Engineer: A tryptophan in one of the target's loops stands out at this site. The target is RimI, the ribosomal protein S18 acetylase from Bacteroidota, possibly just one domain of it.

Target: MKIRAYQSTDQAAVMELLRLNTPTYFAPEESQDLRYYLDNEREYYFVVEENGTVVGCGGFNCADCPPDTAKISWDIFHPDSQGKGLGTALLKYRLEQLQAMGICNVVVRTSQLVYCFYEKLGFKLVYQQPNYWAEGFDLYQMLLILEQTPFDTH

Starting minibinder: MSELIKEILERLSDVLSDEELADVAAQLELWPDDALRRLLAQVNSLSDSDMKKWIRFLFLDPGYGASGKNKDDKRRR

Modelled complex:
Amino acid sequence: MKIRAYQSTDQAAVMELLRLNTPTYFAPEESQDLRYYLDNEREYYFVVEENGTVVGCGGFNCADCPPDTAKISWDIFHPDSQGKGLGTALLKYRLEQLQAMGICNVVVRTSQLVYCFYEKLGFKLVYQQPNYWAEGFDLYQMLLILEQTPFDTH
Amino acid sequence: MSELIKEILERLSDVLSDEELADVAAQLELWPDDALRRLLAQVNSLSDSDMKKWIRFLFLDPGYGASGKNKDDKRRR
């Protein structure tokens, strides 16, 4: 298993991951949103490879977030790669980078179908809205506040 | 309501309506004390302007802070 930076040549593989998870976890209309994100809004985006094949992706964005805050963005994994801990590895990889950058507030926008994955890693639900993504796909917005333990405290 | 939640809501009361405060309070009742202490430290460290943006981003308006040309139509994972 290898985590590496997304390159524009990965776009077809990433769009295929979304297709394979549609309509189970994403609505069909979200494919335009992912393409727009990859072309115009991507900041730090990564792919997960197994044996040279892209089997997962996900990133984070800071530019449109409040101070000291980042958003986990567009986590998608091949259906056959579930139960291997790849999603956990990619999330931990990104959380370590965010902590090193001094980010203490990490947000994810997910659904009622997937939120338990983030909950197990310490994210807490802060907002939900039925049918936000599309009919049958609710918003679950979740927050993780990363610990910042100073060495020279009173 | 816990004392930690009362302190958080007092900090937010200058920037949120009573209805918005009630929505935030309902979510915060689900949080453990250590998460509440971290949230309180965060809201006390921000200016009123930055705090309003942060709280709306987190609790009230999932489209806030999203990039793109049409925020009303954009839903970002």
């Amino acid at each position: 298993m290898k985590i590496r930076a997304y390159q524009s040549t990965d776009q077809a593989a990433v769009m295929e991951l979304l297709r394979l998870n549609t309509p189970t976890y994403f609505a069909p209309e979200e494919s335009q949103d992912l393409r727009y994100y990859l072309d115009n809004e991507r900041e730090y985006y990564f792919v997960v490879e197994e044996n040279g094949t892209v089997v997962g992706c996900g990133g984070f964005n800071c530019a449109d977030c409040p101070p000291d805050t980042a958003k986990i963005s567009w986590d998608i994994f091949h259906p056959d790669s579930q139960g291997k801990g790849l999603g956990t590895a990619l999330l931990k990889y990104r959380l370590e980078q965010l902590q090193a950058m001094g980010i203490c507030n990490v947000v994810v926008r997910t659904s009622q179908l997937v939120y338990c994955f983030y909950e197990k890693l310490g994210f807490k639900l802060v907002y939900q809205q039925p049918n936000y993504w599309a009919e049958g796909f609710d918003l679950y917005q979740m927050l993780l506040i990363l610990e910042q333990t100073p060495f020279d405290t009173h | 309501m816990s004392e930690l939640i009362k302190e958080i809501l007092e900090r937010l009361s200058d920037v949120l309506s009573d209805e918005e405060l009630a929505d935030v309070a309902a979510q915060l009742e689900l949080w453990p004390d250590d998460a509440l202490r971290r949230l309180l430290a965060q809201v006390n460290s921000l200016s009123d302007s930055d705090m309003k943006k942060w709280i709306r981003f987190l609790f009230l308006d999932p489209g806030y802070g999203a990039s793109g040309k049409n925020k009303d139509d954009k839903r970002r994972r």

Analyst: That tryptophan is W74, beside the binder's tail, while the binder's helices lie against strands carrying V126, L143 and I145. All structures and binding changes here come from computation, not measurement. Mutations are in the binder, and the residues they contact are the target's. Each mutant is built on and compared with the best design so far, the reference.

Engineer: Tail residue R75 lies against Y132 and W133. Which way does binding move with R75D?

Analyst: Neither way, by prediction. The aspartate forms a salt bridge with R109 and a backbone hydrogen bond to Y132, perhaps offsetting the lost aromatic packing.

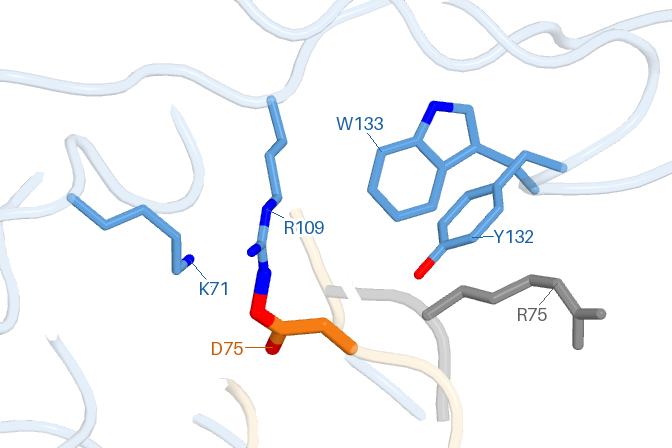
R75D near target R109, Y132 and W133, with the old side chain gray, the new one orange and target residues blue. These views use one predicted model apiece and draw its polar contacts as dashes; the text counts only contacts that most of the models share.

Engineer: F57, in helix 4, packs against C65, P66 and V107, and its backbone hydrogen-bonds to Q141. Does F57L improve on the reference?

Analyst: No, predicted binding declines. The mutant has no reliable pose, but leucine probably covers this nonpolar patch less well than a broad ring.

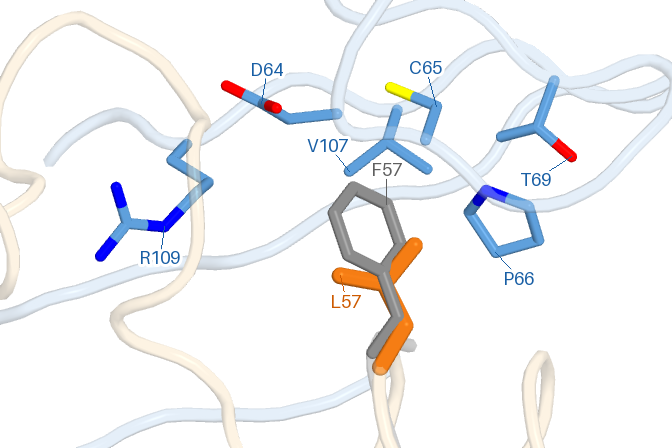
F57L near target C65, P66 and V107.

Engineer: F57R/L60E changes that ring and L60, which has no consistent target contact. Do we lose affinity?

Analyst: Yes, predicted affinity falls sharply, and the pose is uncertain. A charge on that nonpolar patch may be costly, though the glutamate could contribute.

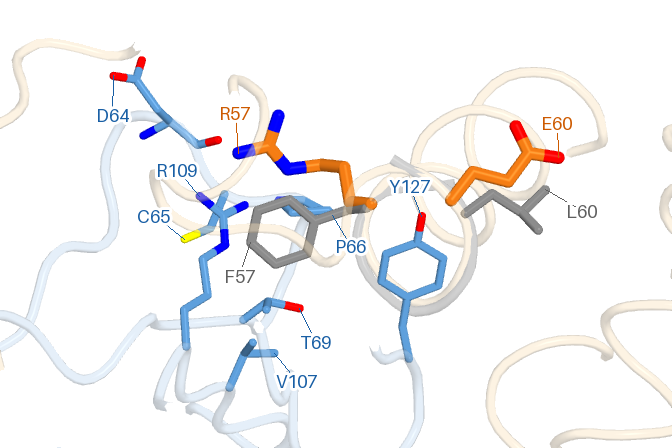
F57R/L60E laid onto the earlier design's pose, near target C65, P66 and V107.

Engineer: F59, also in helix 4, rests on V126. Is F59G expected to increase affinity?

Analyst: No, a decrease is expected, with no dependable pose. Glycine leaves no side chain for V126 and may loosen the helix.

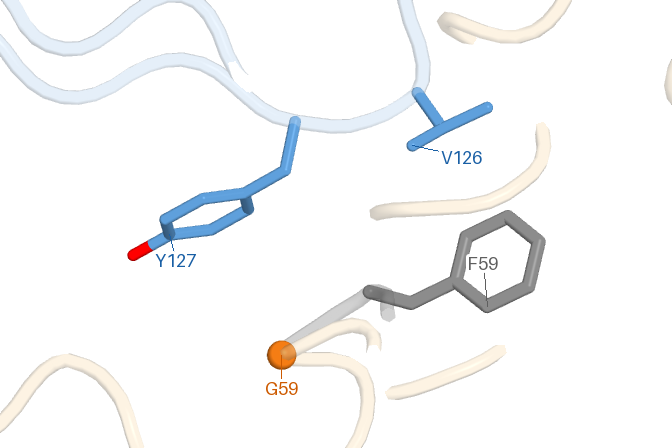
F59G near target V126 and Y127.

Engineer: F57V/F59W changes the rings over V107 and V126 together. Before I order it, does it hurt binding?

Analyst: Yes, modelled binding suffers, and the placement is unresolved. Valine may be too small or tryptophan too bulky; the pair doesn't separate them.

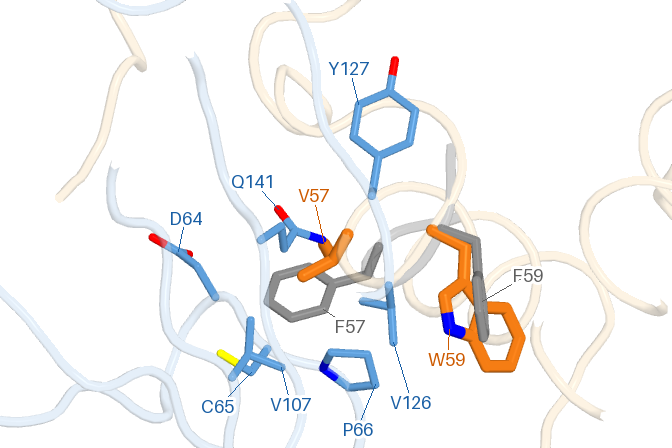
F57V/F59W near target P66, V107 and V126.

Engineer: R38, in helix 3, touches I145 and salt-bridges E147. D72 has no regular partner, and R75 meets Y132 and W133. Does binding rise after R38E/D72V/R75D?

Analyst: No, it is predicted to fall, without a clear pose. R75D alone is neutral, so suspicion falls on the others, especially a glutamate that could repel E147.

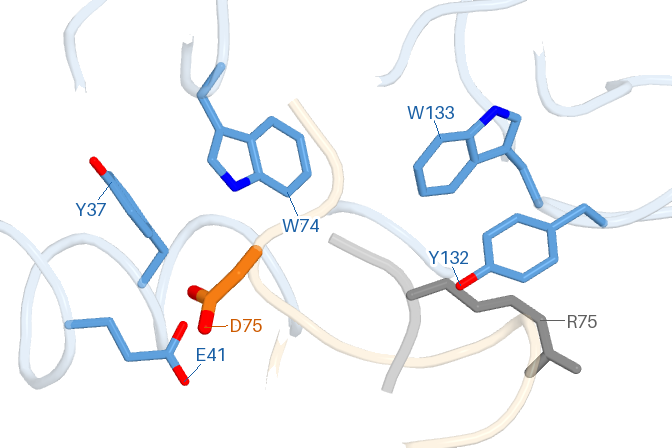
R75D laid onto the earlier design's pose, near target Y132 and W133.

Engineer: A35, in helix 3, grazes I145. In the tail, G65 grazes D64 and D73 lacks a stable contact. Which direction for A35F/G65Q/D73F?

Analyst: Upward: predicted binding improves, making this the reference. F35 packs against K124, L143 and I145, Q65 against D64, and F73 against Y132. Covering more nonpolar surface plausibly helps, but no mutation earns the credit alone.

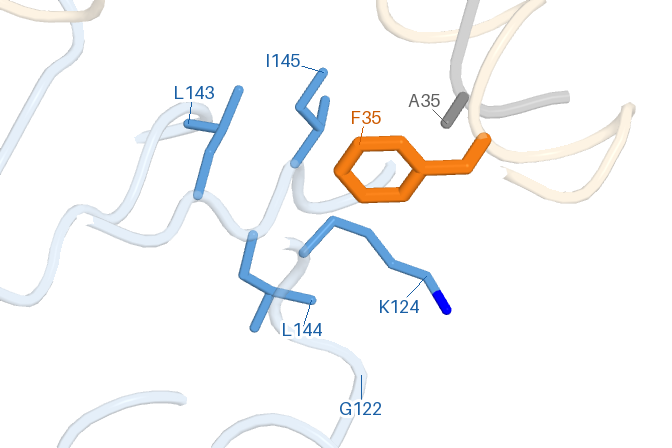
A35F near target K124, L143 and I145.

Engineer: W54, in helix 4, now touches P66, N105 and L143. Terminal R77 lies against F26, W74 and W133, salt-bridges E30, and hydrogen-bonds through its backbone to K71 and W74. Does W54H/R77V bind better than the reference?

Analyst: No, computed binding declines steeply, and no pose is trustworthy. Valine cannot supply arginine's reach or charge, and histidine offers less surface than tryptophan. Either could matter.

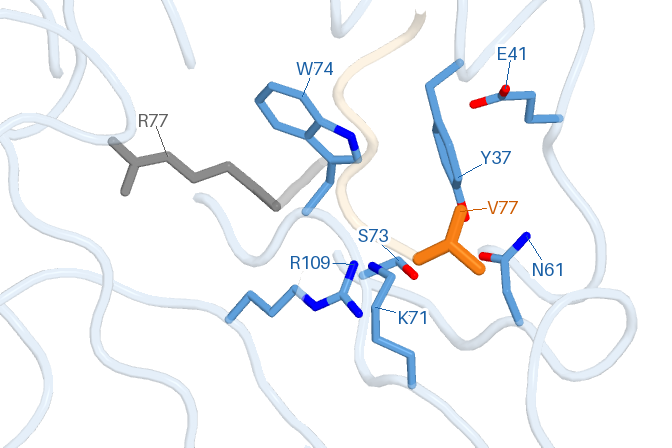
R77V laid onto the earlier design's pose, near target K71, S73 and W74.

Engineer: W54F/R76F changes that same tryptophan and R76, which salt-bridges E41. Do we lose affinity?

Analyst: No, we gain it in the prediction, and this becomes the reference. F54 keeps P66 and N105, while F76 rests against E41 without the salt bridge. The binder's D50 reaches P67 and its R77 hydrogen-bonds to Y25's backbone, though its F73 leaves Y132. These contacts don't clearly explain the gain.

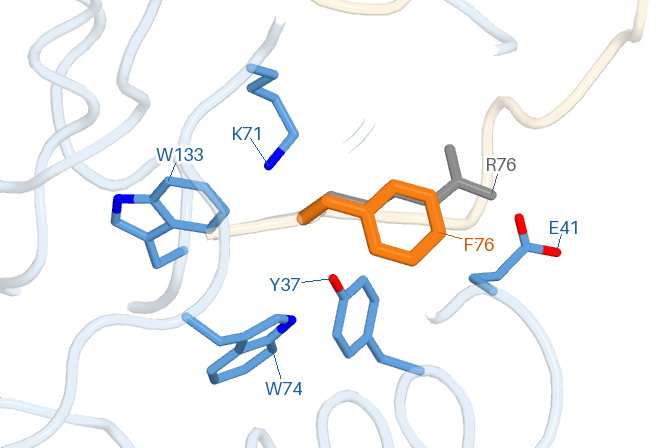
R76F near target Y37, E41 and W74.

Engineer: R75 still packs against Y132 and W133. Should R75K increase affinity?

Analyst: No change is expected. Lysine keeps only W133. With aspartate also tolerated, charge seems unimportant here.

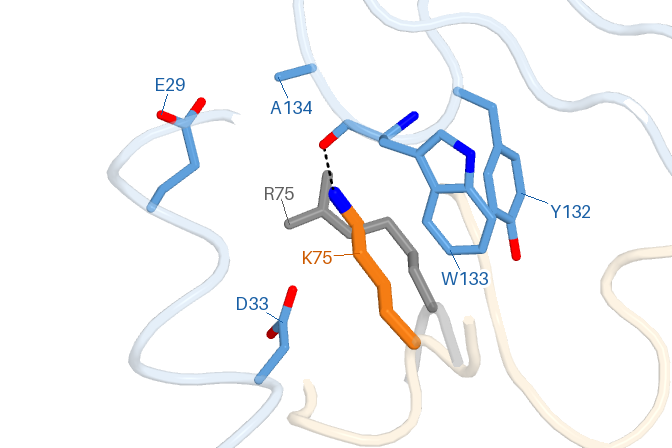
R75K near target D33, Y132 and W133.

Engineer: Q27, in helix 2, touches V126, and R77 sits among F26, E30, W74 and W133. Would ordering Q27M/R77F hurt binding?

Analyst: Yes, predicted binding suffers badly. The pose shifts, M27 only brushes L125, V126 and Y127, and F77 lands on the target's D75 and V114. A ring apparently cannot replace the arginine's charged anchoring, though Q27M may share the blame.

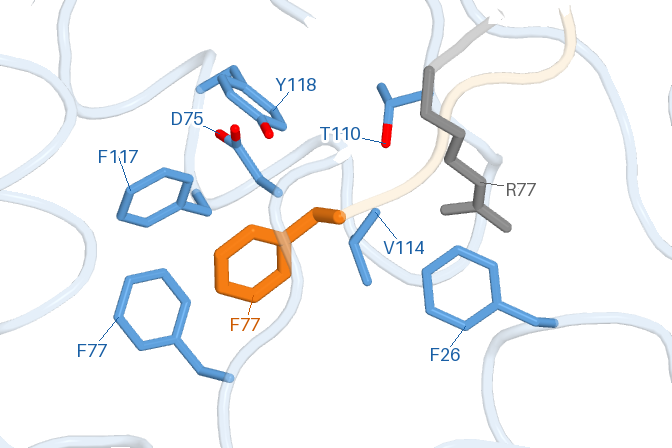
R77F with the old binder laid onto the new pose, near target F26, D75 and V114.

Engineer: F54 touches P66 and N105. Tail residue A66 lies against C65 and P66 and shares a backbone hydrogen bond with D64. Does binding rise after F54L/A66I?

Analyst: No, it stays flat in the prediction, so the reference stands. Both new side chains touch only P66. Small packing gains elsewhere, including the binder's F57 against T69, may balance the losses.

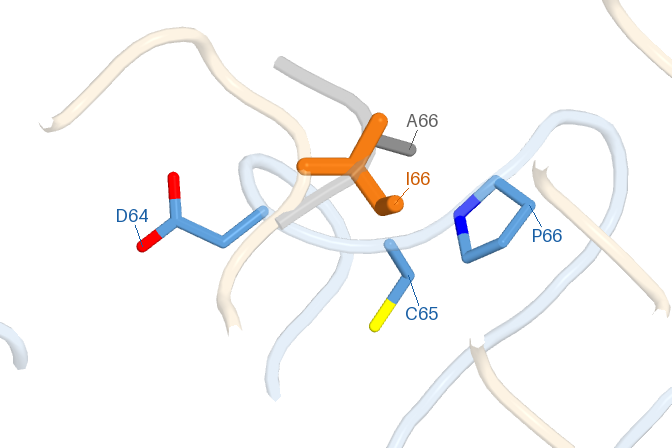
A66I near target D64, C65 and P66.

Engineer: F35 covers K124, L143, L144 and I145. L58, in helix 4, touches L143 and hydrogen-bonds through its backbone to Q141. Which way does F35M/L58Q go?

Analyst: Downward: modelled binding deteriorates greatly. M35 loses L143, and Q58 still touches it but loses the bond to Q141. Less ring coverage and a polar group beside L143 are both plausible causes.

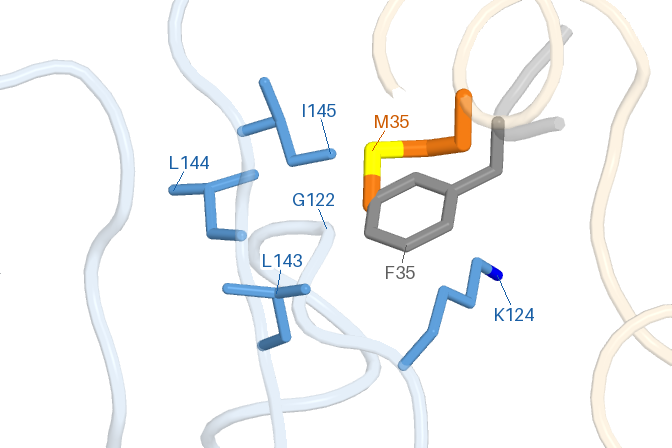
F35M near target K124, L143 and I145.

Engineer: S67, in the tail, hydrogen-bonds to D64. Is S67G an improvement on the reference?

Analyst: No, predicted binding is on a par. Glycine makes no lasting contact, suggesting that bond contributes little.

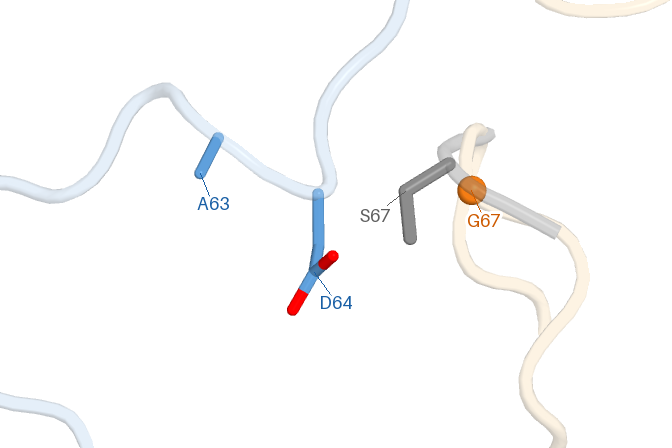
S67G near target A63 and D64.

Engineer: The binder's K71 has no fixed partner, F76 touches E41, and R77 bridges to E30 beside W74. Do we lose affinity with K71G/F76T/R77Y?

Analyst: Yes, computed affinity falls. The pose moves, G71 stays unengaged, T76 makes a backbone hydrogen bond with the target's D75, and Y77 just skims Y25 and V114. Losing the arginine's network is a likely contributor, though it isn't isolated.

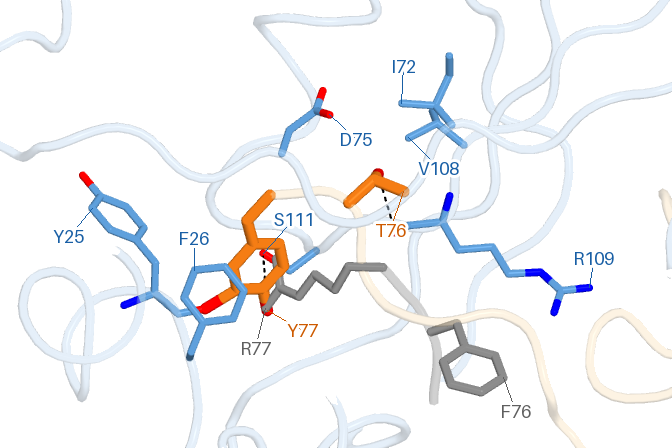
R77Y/F76T with the old binder laid onto the new pose, near target Y25, F26 and D75.

Engineer: K53, in helix 4, lightly touches P66, and R77 has that network around W74. Is K53V/R77A expected to increase affinity?

Analyst: No, a large decrease is expected. V53 packs against P66, but the pose shifts and A77 hardly reaches V114. Every mutant lacking R77 fares worse, which implicates it, although each carries other mutations.

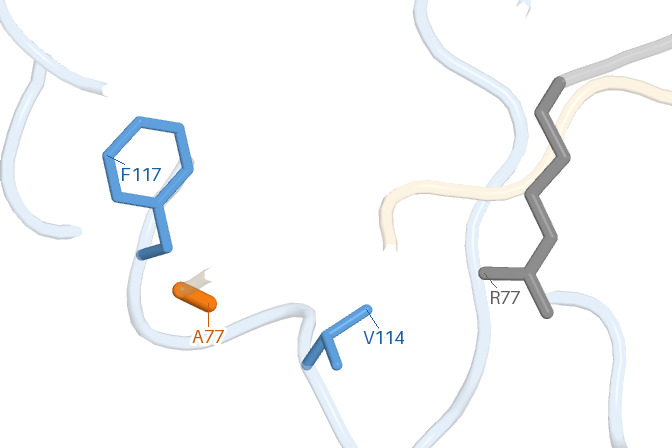
R77A with the old binder laid onto the new pose, near target V114 and F117.

Engineer: L39, in helix 3, rests against I145. If I order L39F, does binding suffer?

Analyst: No, it is predicted to help, and this becomes the reference. F39 keeps I145 and adds L143, so the larger ring probably covers the hydrophobic strand more fully.

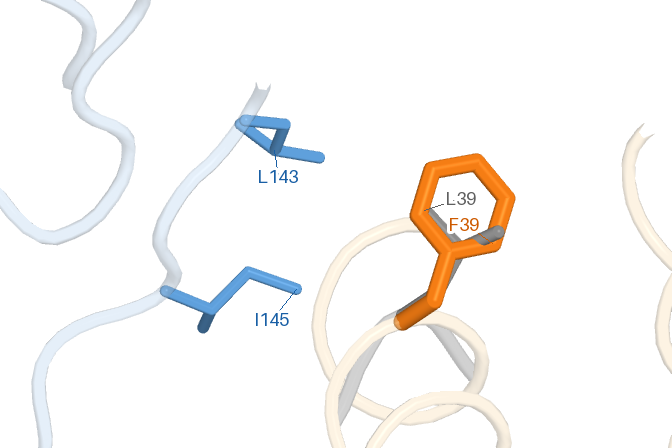
L39F near target L143 and I145.

Engineer: Which design comes out best overall?

Analyst: That one, carrying A35F/L39F/W54F/G65Q/D73F/R76F. Its predicted binding is far better than the starting design's, with a confidently modelled interface.

Final design: MSELIKEILERLSDVLSDEELADVAAQLELWPDDFLRRFLAQVNSLSDSDMKKFIRFLFLDPGYQASGKNKDFKRFR

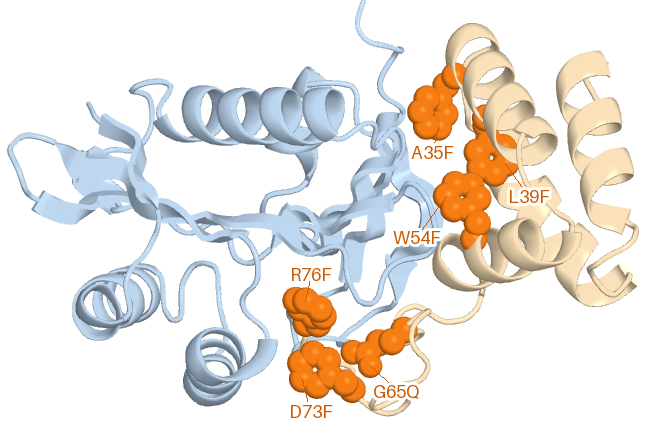
The final complex, with the target pale blue, the binder pale orange and side chains that differ from the start as orange spheres.

Engineer: So what does this target want from a binder?

Analyst: The predictions favor broad nonpolar coverage of its strands. Single mutations support phenylalanine at binder position 39 over L143 and I145, at 57 over C65, P66 and V107, and at 59 over V126. Combined mutations suggest keeping F35 and L58 against L143, a hydrophobic residue at 54 beside P66, and R38 facing E147.

They also favor terminal R77, lying among the target's F26, W74 and W133 and pairing with E30. Binder positions 67 and 75 look permissive. Avoid shrinking F57 or F59, putting charged or polar groups on the hydrophobic patches, placing an acid opposite E147, or trading R77 for an uncharged side chain.